Nanobody edits against an S4 domain protein from Paracoccus

A protein surface that mixes small nonpolar residues with charged ones poses an awkward chemical problem. A binder has to exclude water from the nonpolar parts without burying a charge or a backbone polar group that has no partner. The site considered here, made mostly of strands and loops, was such a surface, on an RNA-binding S4 domain-containing protein from Paracoccus. The sequence used may represent just one domain of that protein.

Target sequence: MVETIRLDRWLCHARVFKTRSLAADRIAAGGIRVNGVPCRKPGQELRPGDVVTAAVPGGVRSLRMRAPGARRGPPAEARLLYDDLDAPAGDGAPAAPWPDEDED

Starting nanobody (VHH): QVQLVESGGGSAQPGGSLRLSCAVSGSMSNIIYMGWFRQAPGKQRELVARIFVSNGGTNYADSVKGRFTISRDNGWNTVYLQSNSLKPEDSAVYYCNVVRFIPEGFRFYDYWGQGTQVTVSS

Structure prediction before any mutation:
């Protein structure tokens, strides 16, 4: 069985956006792509392996979902929910620092 | 503006190879990635491969991993898709795509090529 989650909830769990409401607003406004295709449905179902691309204040994030996550936890927990496709080549480490929604 | 001109499509036998090229010209401001999508008749357009301008990182559809390779020249004037071990399922119109980030409103703008047909005999 494949665990799934709503796009808006996952974006909050992954700390792409601070709140589910903000994620939903950005989805509706056209700032989110799923598997390269524009998505305006906050309730769009995501599965592991789906690629989410998000326009954020620091630029653009592209994340391959690993897991839905149980909650919006601290940054280290959130980073376990995805592979960061913007990461520097060569070591497979998480991407260079992106501002999360809590940074000034 | 960005202009995209595709080439390299055509017919192939199963197991064969094709190399698609996309000539990219115009403003490179806020371009975040370039890539290839494909669309078979009656199906939704799907991402095949893309390459990020910031770090050269790549992303492939599961259906093409290990068989297709996206690359580019040093100046980002040409993006390539080397398509090996072709299968009838790979038959589709292939589109070059360039995506620009629009900071106003935190959104994206797409540029698309005209499409080039790839046909793999069954």
């Amino acid at each position: 069985m494949v665990e799934t989650i709503r796009l808006d909830r996952w974006l909050c769990h992954a700390r792409v956006f601070k709140t589910r409401s903000l994620a939903a607003d950005r989805i509706a406004a056209g700032g989110i792509r799923v598997n390269g295709v524009p998505c305006r449905k906050p309730g769009q179902e995501l599965r592991p392996g789906d690629v989410v691309t998000a326009a954020v204040p620091g630029g653009v994030r592209s994340l391959r979902m690993r897991a839905p996550g149980a909650r919006r936890g601290p940054p280290a927990e959130a980073r376990l929910l995805y592979d960061d496709l913007d990461a520097p080549a060569g070591d497979g480490a998480p991407a260079a620092p992106w501002p999360d929604e809590d940074e000034d | 503006q960005v202009q995209l001109v595709e080439s390299g499509g055509g017919s192939a036998q199963p197991g064969g190879s094709l190399r698609l090229s996309c000539a990219v010209s115009g403003s490179m401001s806020n371009i975040i990635y370039m890539g290839w999508f494909r669309q078979a008749p009656g199906k939704q357009r799907e991402l095949v491969a893309r390459i990020f301008v910031s770090n050269g990182g790549t992303n492939y559809a599961d259906s093409v991993k290990g068989r297709f390779t996206i690359s580019r020249d040093n100046g980002w004037n040409t993006v390539y898709l080397q398509s090996n071990s072709l299968k009838p399922e790979d038959s589709a119109v292939y589109y070059c795509n360039v995506v620009r980030f629009i900071p106003e409103g935190f959104r994206f703008y797409d540029y698309w090529g005209q499409g080039t047909q790839v046909t793999v005999s069954s």

All structures and binding effects described here came from computation, and none is an experimental measurement. Residues are numbered sequentially along each chain, without an antibody numbering scheme. Each trial made one edit to the parent, meaning the best design up to that point. The first parent was the starting nanobody, which could not be placed reliably on the target.

Trial 1. V99→Y, in CDR3, came out behind in the prediction. A small branched side chain became a large aromatic one with a hydroxyl. Neither version had a dependable binding pose, so the loss could not be traced to any contact, and V99 stayed.

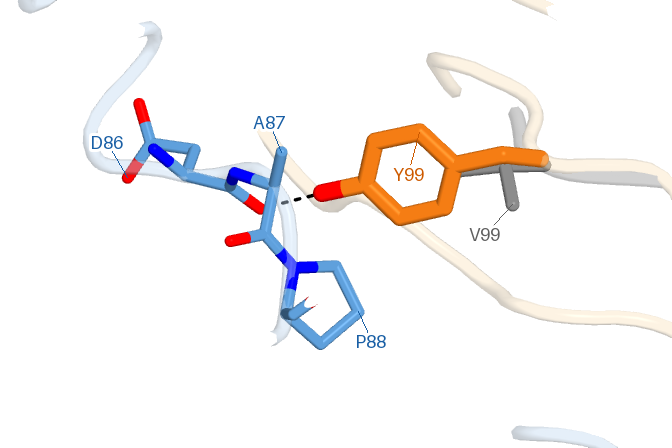
V99→Y with target D86, A87 and P88, the parent laid onto the new pose; in all close-ups the old side chain is gray, the new one orange and the target's residues blue. Only one of the repeated predictions is pictured each time, with dashes for its possible hydrogen bonds; some don't hold up in repeat predictions, and the text doesn't count them.

Trial 2. F108→M, also in CDR3, was predicted to be neutral. Methionine gave up the ring but kept a sizeable hydrophobic side chain. The docking remained uncertain, and with nothing gained the parent kept its phenylalanine.

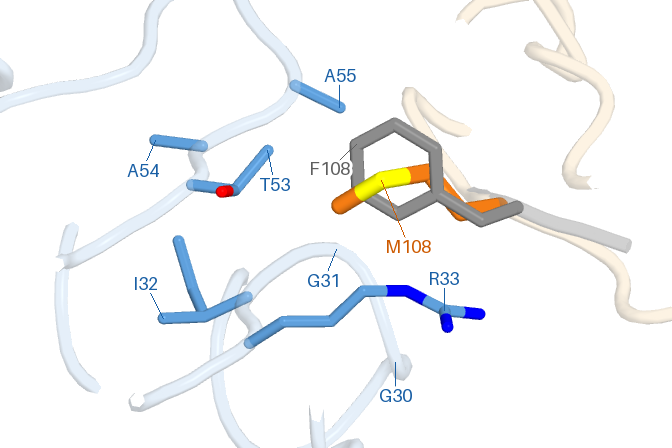
F108→M with target residues including R33, T53, A54 and A55.

Trial 3. D110→Q was inferior by the score. The edit removed a negative charge from CDR3 and left a longer, neutral amide. The charge may have been useful, but without a trustworthy pose no partner could be assigned to it at this stage. D110 was retained.

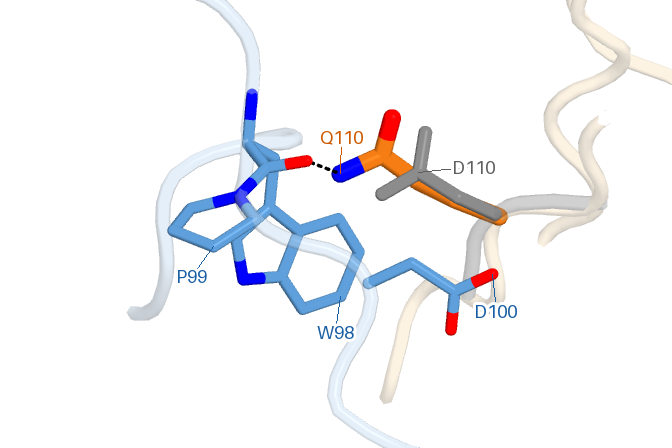
D110→Q with target W98, P99 and D100, the parent laid onto the new pose.

Trial 4. V99→D was predicted to be deleterious and was dropped. Aspartate is close to valine in size, but it is charged and costly to take out of water. The complex was again too uncertain to show whether that was the cause.

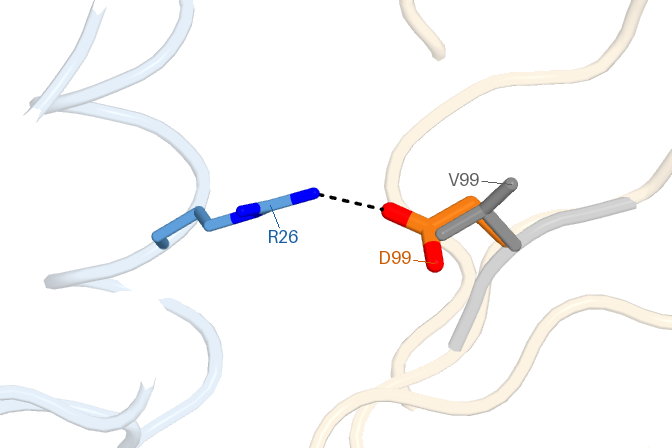
V99→D with target R26, the parent laid onto the new pose.

Trial 5. Y33→R, in CDR1, came out behind the parent in the prediction. One large side chain replaced another, this time flexible and positively charged. No reliable pose emerged to explain the result, and the tyrosine stayed.

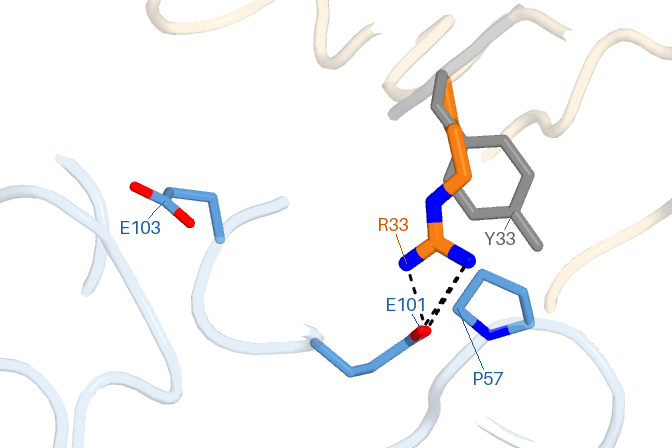
Binder Y33→R with target P57, E101 and E103, the parent laid onto the new pose.

Trial 6. F108→Q was inferior by the score and was not kept. Glutamine has about the reach of methionine, which had been tolerated here, but ends in a polar amide. The comparison suggested a preference for hydrophobic character, although the pose was still unresolved.

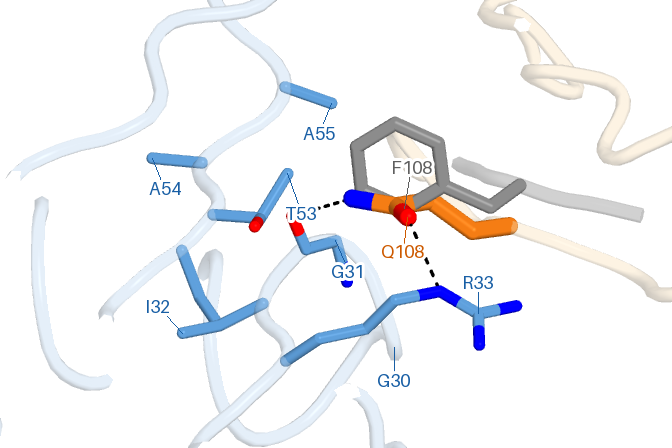
F108→Q with target residues including G31, R33, T53 and A55.

Trial 7. N55→T, in CDR2, made no real difference to the prediction. Both residues are small, neutral and able to form hydrogen bonds. Neither gave a well-defined complex, and the parent continued with asparagine.

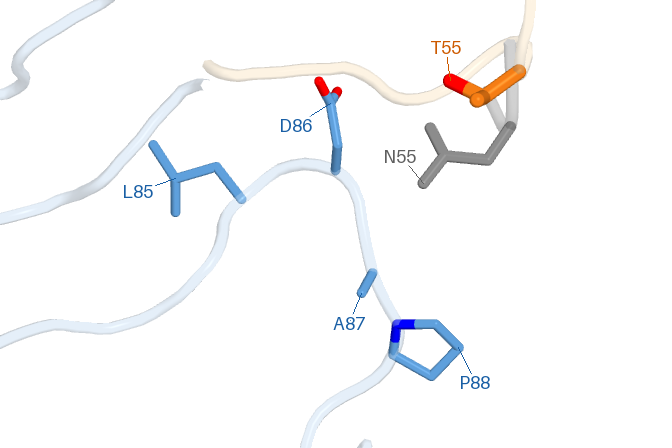
N55→T with target L85, D86, A87 and P88.

Trial 8. F52→N, also in CDR2, was predicted to be neutral, and F52 stayed. Trading an aromatic ring for a small amide is a substantial chemical change. However, a tie between two designs with uncertain poses said little about what the ring could do in a settled interface.

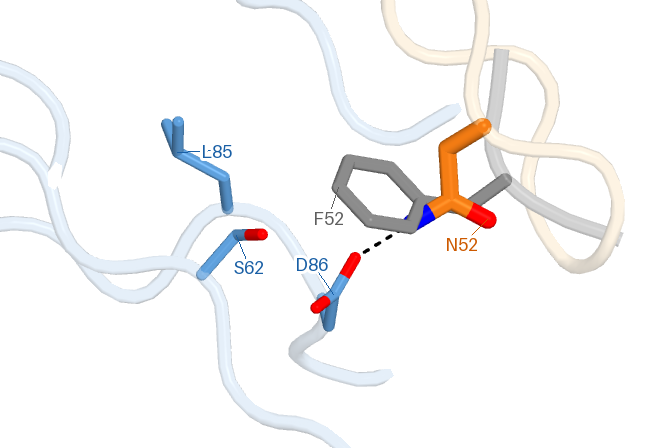
F52→N with target S62, L85 and D86.

Trial 9. F108→S came out behind in the prediction and was discarded. There were still no dependable contacts to inspect, but the substitutions at this position agreed with one another. Methionine held level while both polar residues lost ground, which pointed to a need for nonpolar bulk.

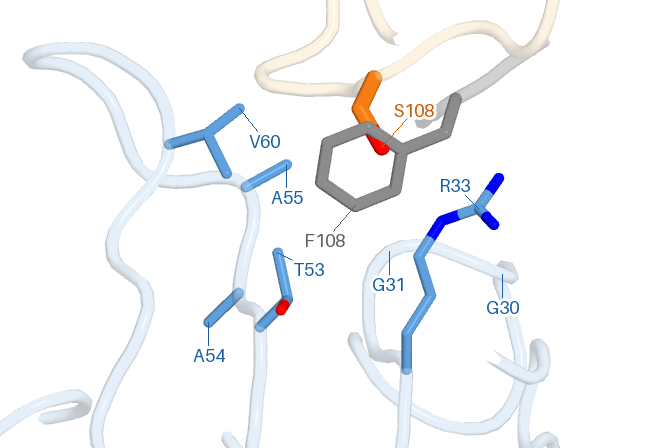
F108→S with target residues including R33, T53, A55 and V60.

Trial 10. F106→L, in CDR3, was predicted to be beneficial. Where the phenylalanine design had lacked a credible pose, this one had a defined interface. L106 lay against target R26, A55, V56 and P57, and made a backbone hydrogen bond to R26. A compact, branched hydrocarbon plausibly fitted that largely nonpolar patch better than a rigid ring. The hydrogen bond, being a backbone interaction, was not specific to leucine chemistry. This design became the parent.

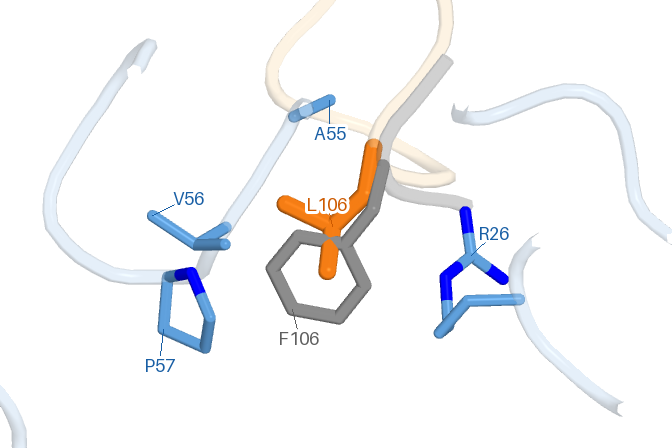
F106→L with target R26, A55, V56 and P57.

Trial 11. Y33→S was superior by the score, and by a wide margin. The tyrosine had only grazed target R33 and G36, and the serine made no persistent contact at all. The gains appeared elsewhere: binder R50 met target G36, binder F52 met target V51, and binder S54 formed a hydrogen bond to the backbone of target L85. Binder V99, meanwhile, lost its packing against target R33. A reasonable inference was that a bulky residue at position 33 had kept CDR2 from settling onto the surface, which would also fit the earlier failure of arginine to help. S33 was carried forward alongside L106.

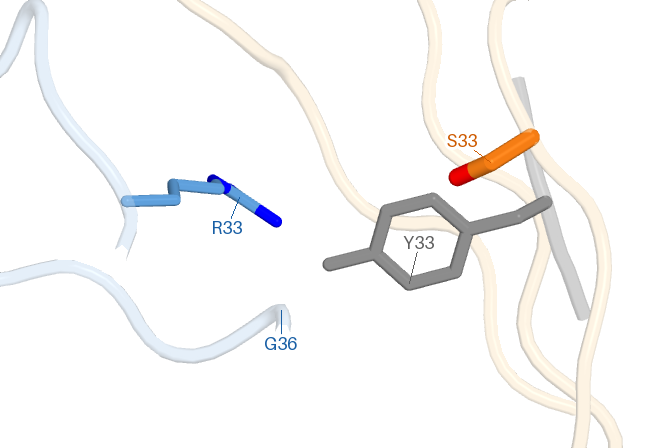
Binder Y33→S with target R33 and G36.

Trial 12. L106→H was predicted to be deleterious. Leucine had covered target R26, A55, V56 and P57, whereas histidine kept only the contact with R26. The polar ring was apparently a poor match for the nonpolar part of the patch, so the parent kept L106.

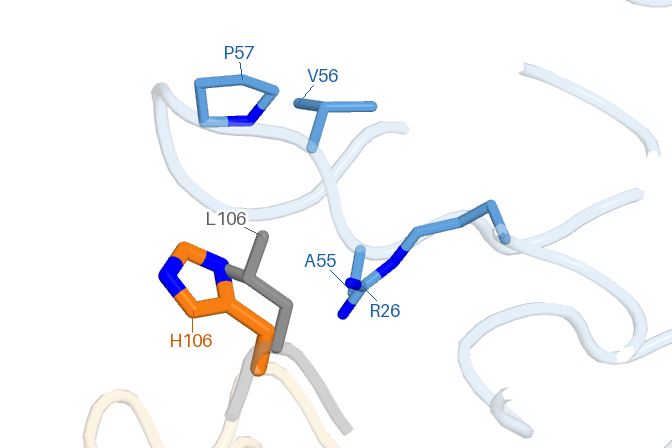
L106→H with target R26, A55, V56 and P57.

Trial 13. L106→Q came out far behind in the prediction. Glutamine formed a hydrogen bond to target R26 but gave up all of leucine's packing. Over in CDR2, binder S54 also lost its bond to the backbone of target L85. A surface hydrogen bond has to compete with water, and this one seemingly could not repay the lost hydrophobic contact. The edit was rejected.

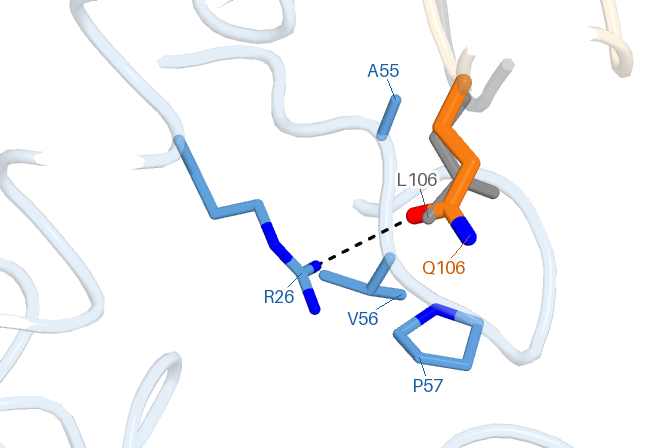
L106→Q with target R26, A55, V56 and P57.

Trial 14. F52→W was markedly inferior by the score. Phenylalanine had rested against target V51, S62 and L85, while tryptophan kept V51 and L85 but lost S62. Other contacts shifted too: binder framework residue F37 moved from target G36 to target V37, and binder V99 regained target R33. The larger ring may have pushed the nanobody into a less favorable seating. F52 stayed.

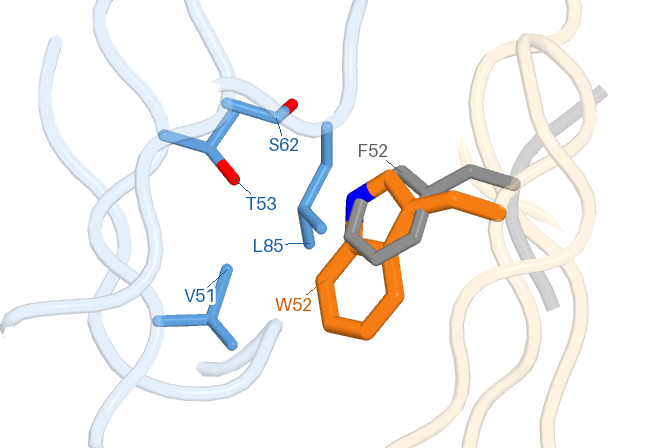
F52→W with target V51, T53, S62 and L85.

Trial 15. V99→M came out ahead in the prediction. Valine had only just reached target R33, whereas methionine lay against both R33 and T53. Arginine has a hydrocarbon stem and threonine a methyl group, so both can accept a nonpolar neighbor. Methionine probably supplied the missing reach without tyrosine's rigid bulk or aspartate's charge, although those two had been tried in an earlier, poorly docked parent. M99 joined S33 and L106 in the new parent.

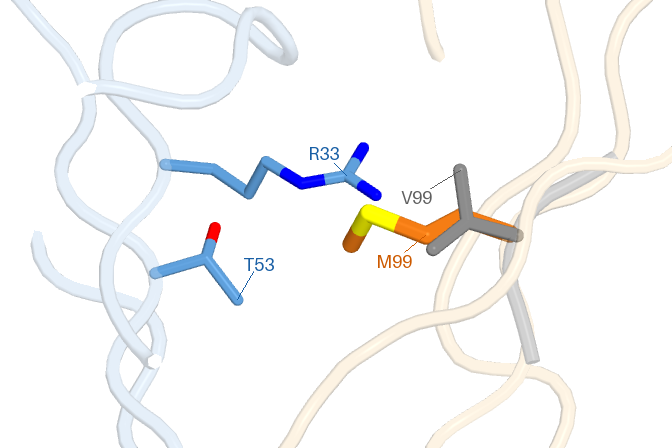
V99→M with target R33 and T53.

Trial 16. Y109→A, in CDR3, was level with the parent by the score. Both side chains had only marginal contact with target R33. Since the whole ring could be removed at no evident cost, it seemed to contribute little to the modelled interface. The edit offered no gain either, and Y109 remained.

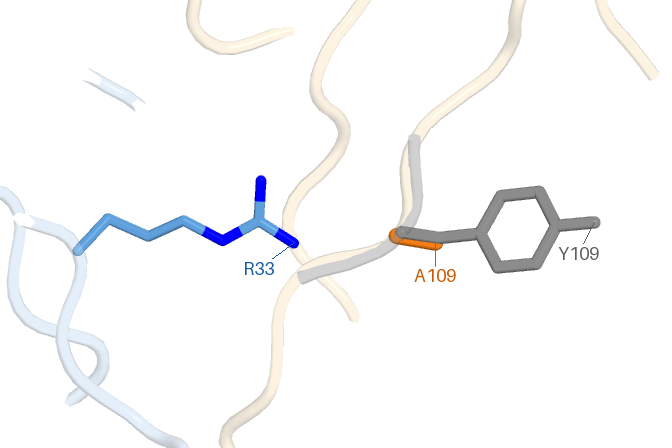
Y109→A with target R33.

Trial 17. R107→T, in CDR3, was predicted to be neutral. Arginine had merely brushed target G30 and A55. Threonine made a hydrogen bond to the backbone of G30, but the neighboring binder L106 lost its contact with A55. The two changes may have cancelled, and the parent kept R107.

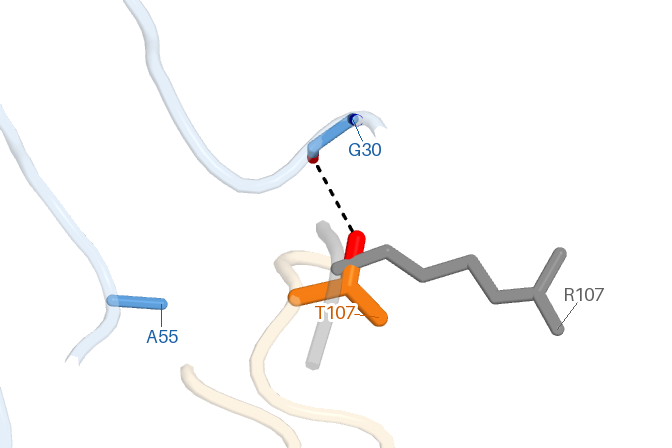
R107→T with target G30 and A55.

Trial 18. L106→F, which restored the starting residue, was predicted to be deleterious. In this parent, leucine touched target A55, V56 and P57, while phenylalanine held only V56 and P57. Leucine had now beaten phenylalanine in two different backgrounds, as well as beating two polar residues. That suggested the patch selected for shape in addition to hydrophobicity, and L106 stayed.

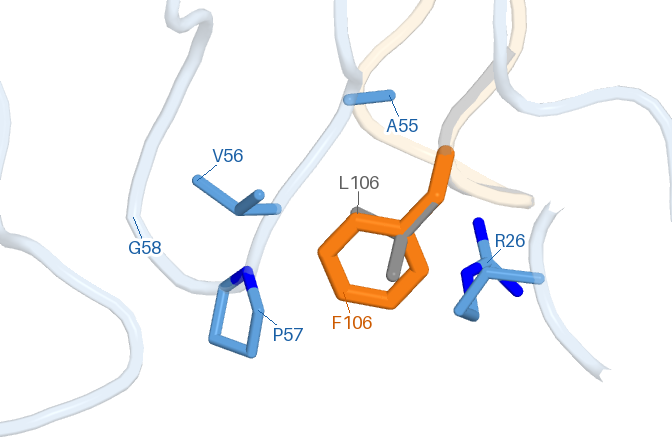
L106→F with target R26, A55, V56, P57 and G58.

Trial 19. I32→T, in CDR1, came out well behind in the prediction and was not adopted. Both residues touched target V60. Elsewhere, binder S54 gained a hydrogen bond to the backbone of target D86, and binder R50 lost its contact with target G36. These changes did not clearly account for so large a loss. One possibility was that the smaller, more polar threonine covered V60 less well or gave the binder's own loops less support.

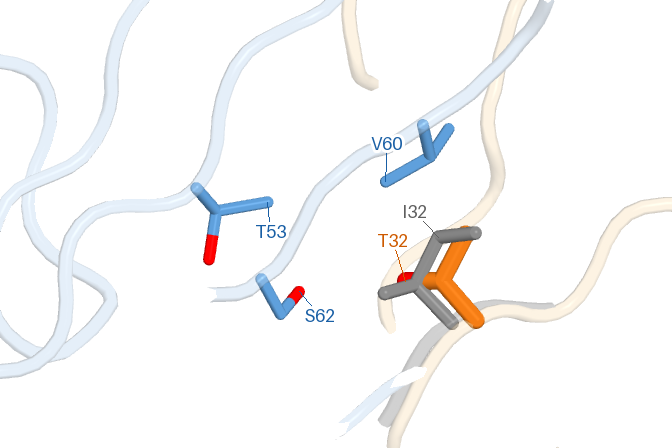
Binder I32→T with target T53, V60 and S62.

The best design overall was the one from trial 15, carrying Y33→S, V99→M and F106→L. It was far superior to the starting nanobody by the score, and its interface was predicted with confidence.

Final sequence: QVQLVESGGGSAQPGGSLRLSCAVSGSMSNIISMGWFRQAPGKQRELVARIFVSNGGTNYADSVKGRFTISRDNGWNTVYLQSNSLKPEDSAVYYCNVMRFIPEGLRFYDYWGQGTQVTVSS

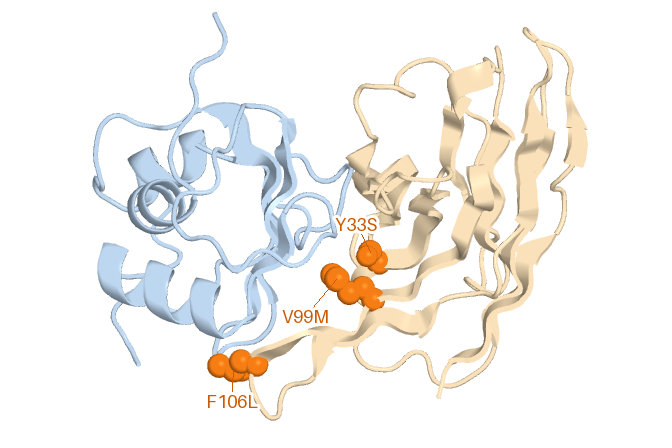
The whole final complex, with the target in pale blue, the binder in pale orange and the side chains that differ from the start as orange spheres.

The predictions favored a binder that covered the target's strands and the adjoining loop with well-fitted nonpolar side chains. In CDR3, that meant a leucine at 106 against target A55, V56 and P57, and a long, flexible hydrophobe at 99 against target R33 and T53. Position 108 favored nonpolar bulk, and its phenylalanine finally spanned target R33, T53, A54, A55 and V60. Binder F101, which was never varied, covered target A55, G59 and V60. Binder I32 also met V60, and binder F52 lay against target V51, S62 and L85. Position 33 did best with a small residue, apparently because it left room for other contacts.

Polar groups completed the modelled interface. Binder D110 formed a salt bridge with target R33, consistent with the earlier cost of removing its charge. In CDR2, S54 hydrogen-bonded to the backbone of target L85, and N55 to that of L85 and A87. Binder T58 made a backbone hydrogen bond to target R64, and binder N59 bonded to target N35. Binder F37, L47 and R50 added packing around target N35 and G36. Most of these supporting contacts were not tested individually, while binder positions 107 and 109 tolerated the changes tried.

The predictions argued against polar replacements at binder positions 32, 106 and 108, a bulky residue at 33, aspartate or tyrosine at 99, and loss of the acid at 110. They also disfavored larger hydrophobes where a smaller one already fitted, as with tryptophan at 52 and phenylalanine at 106. In these models, an added hydrogen bond was not worth having if it came at the expense of nonpolar packing.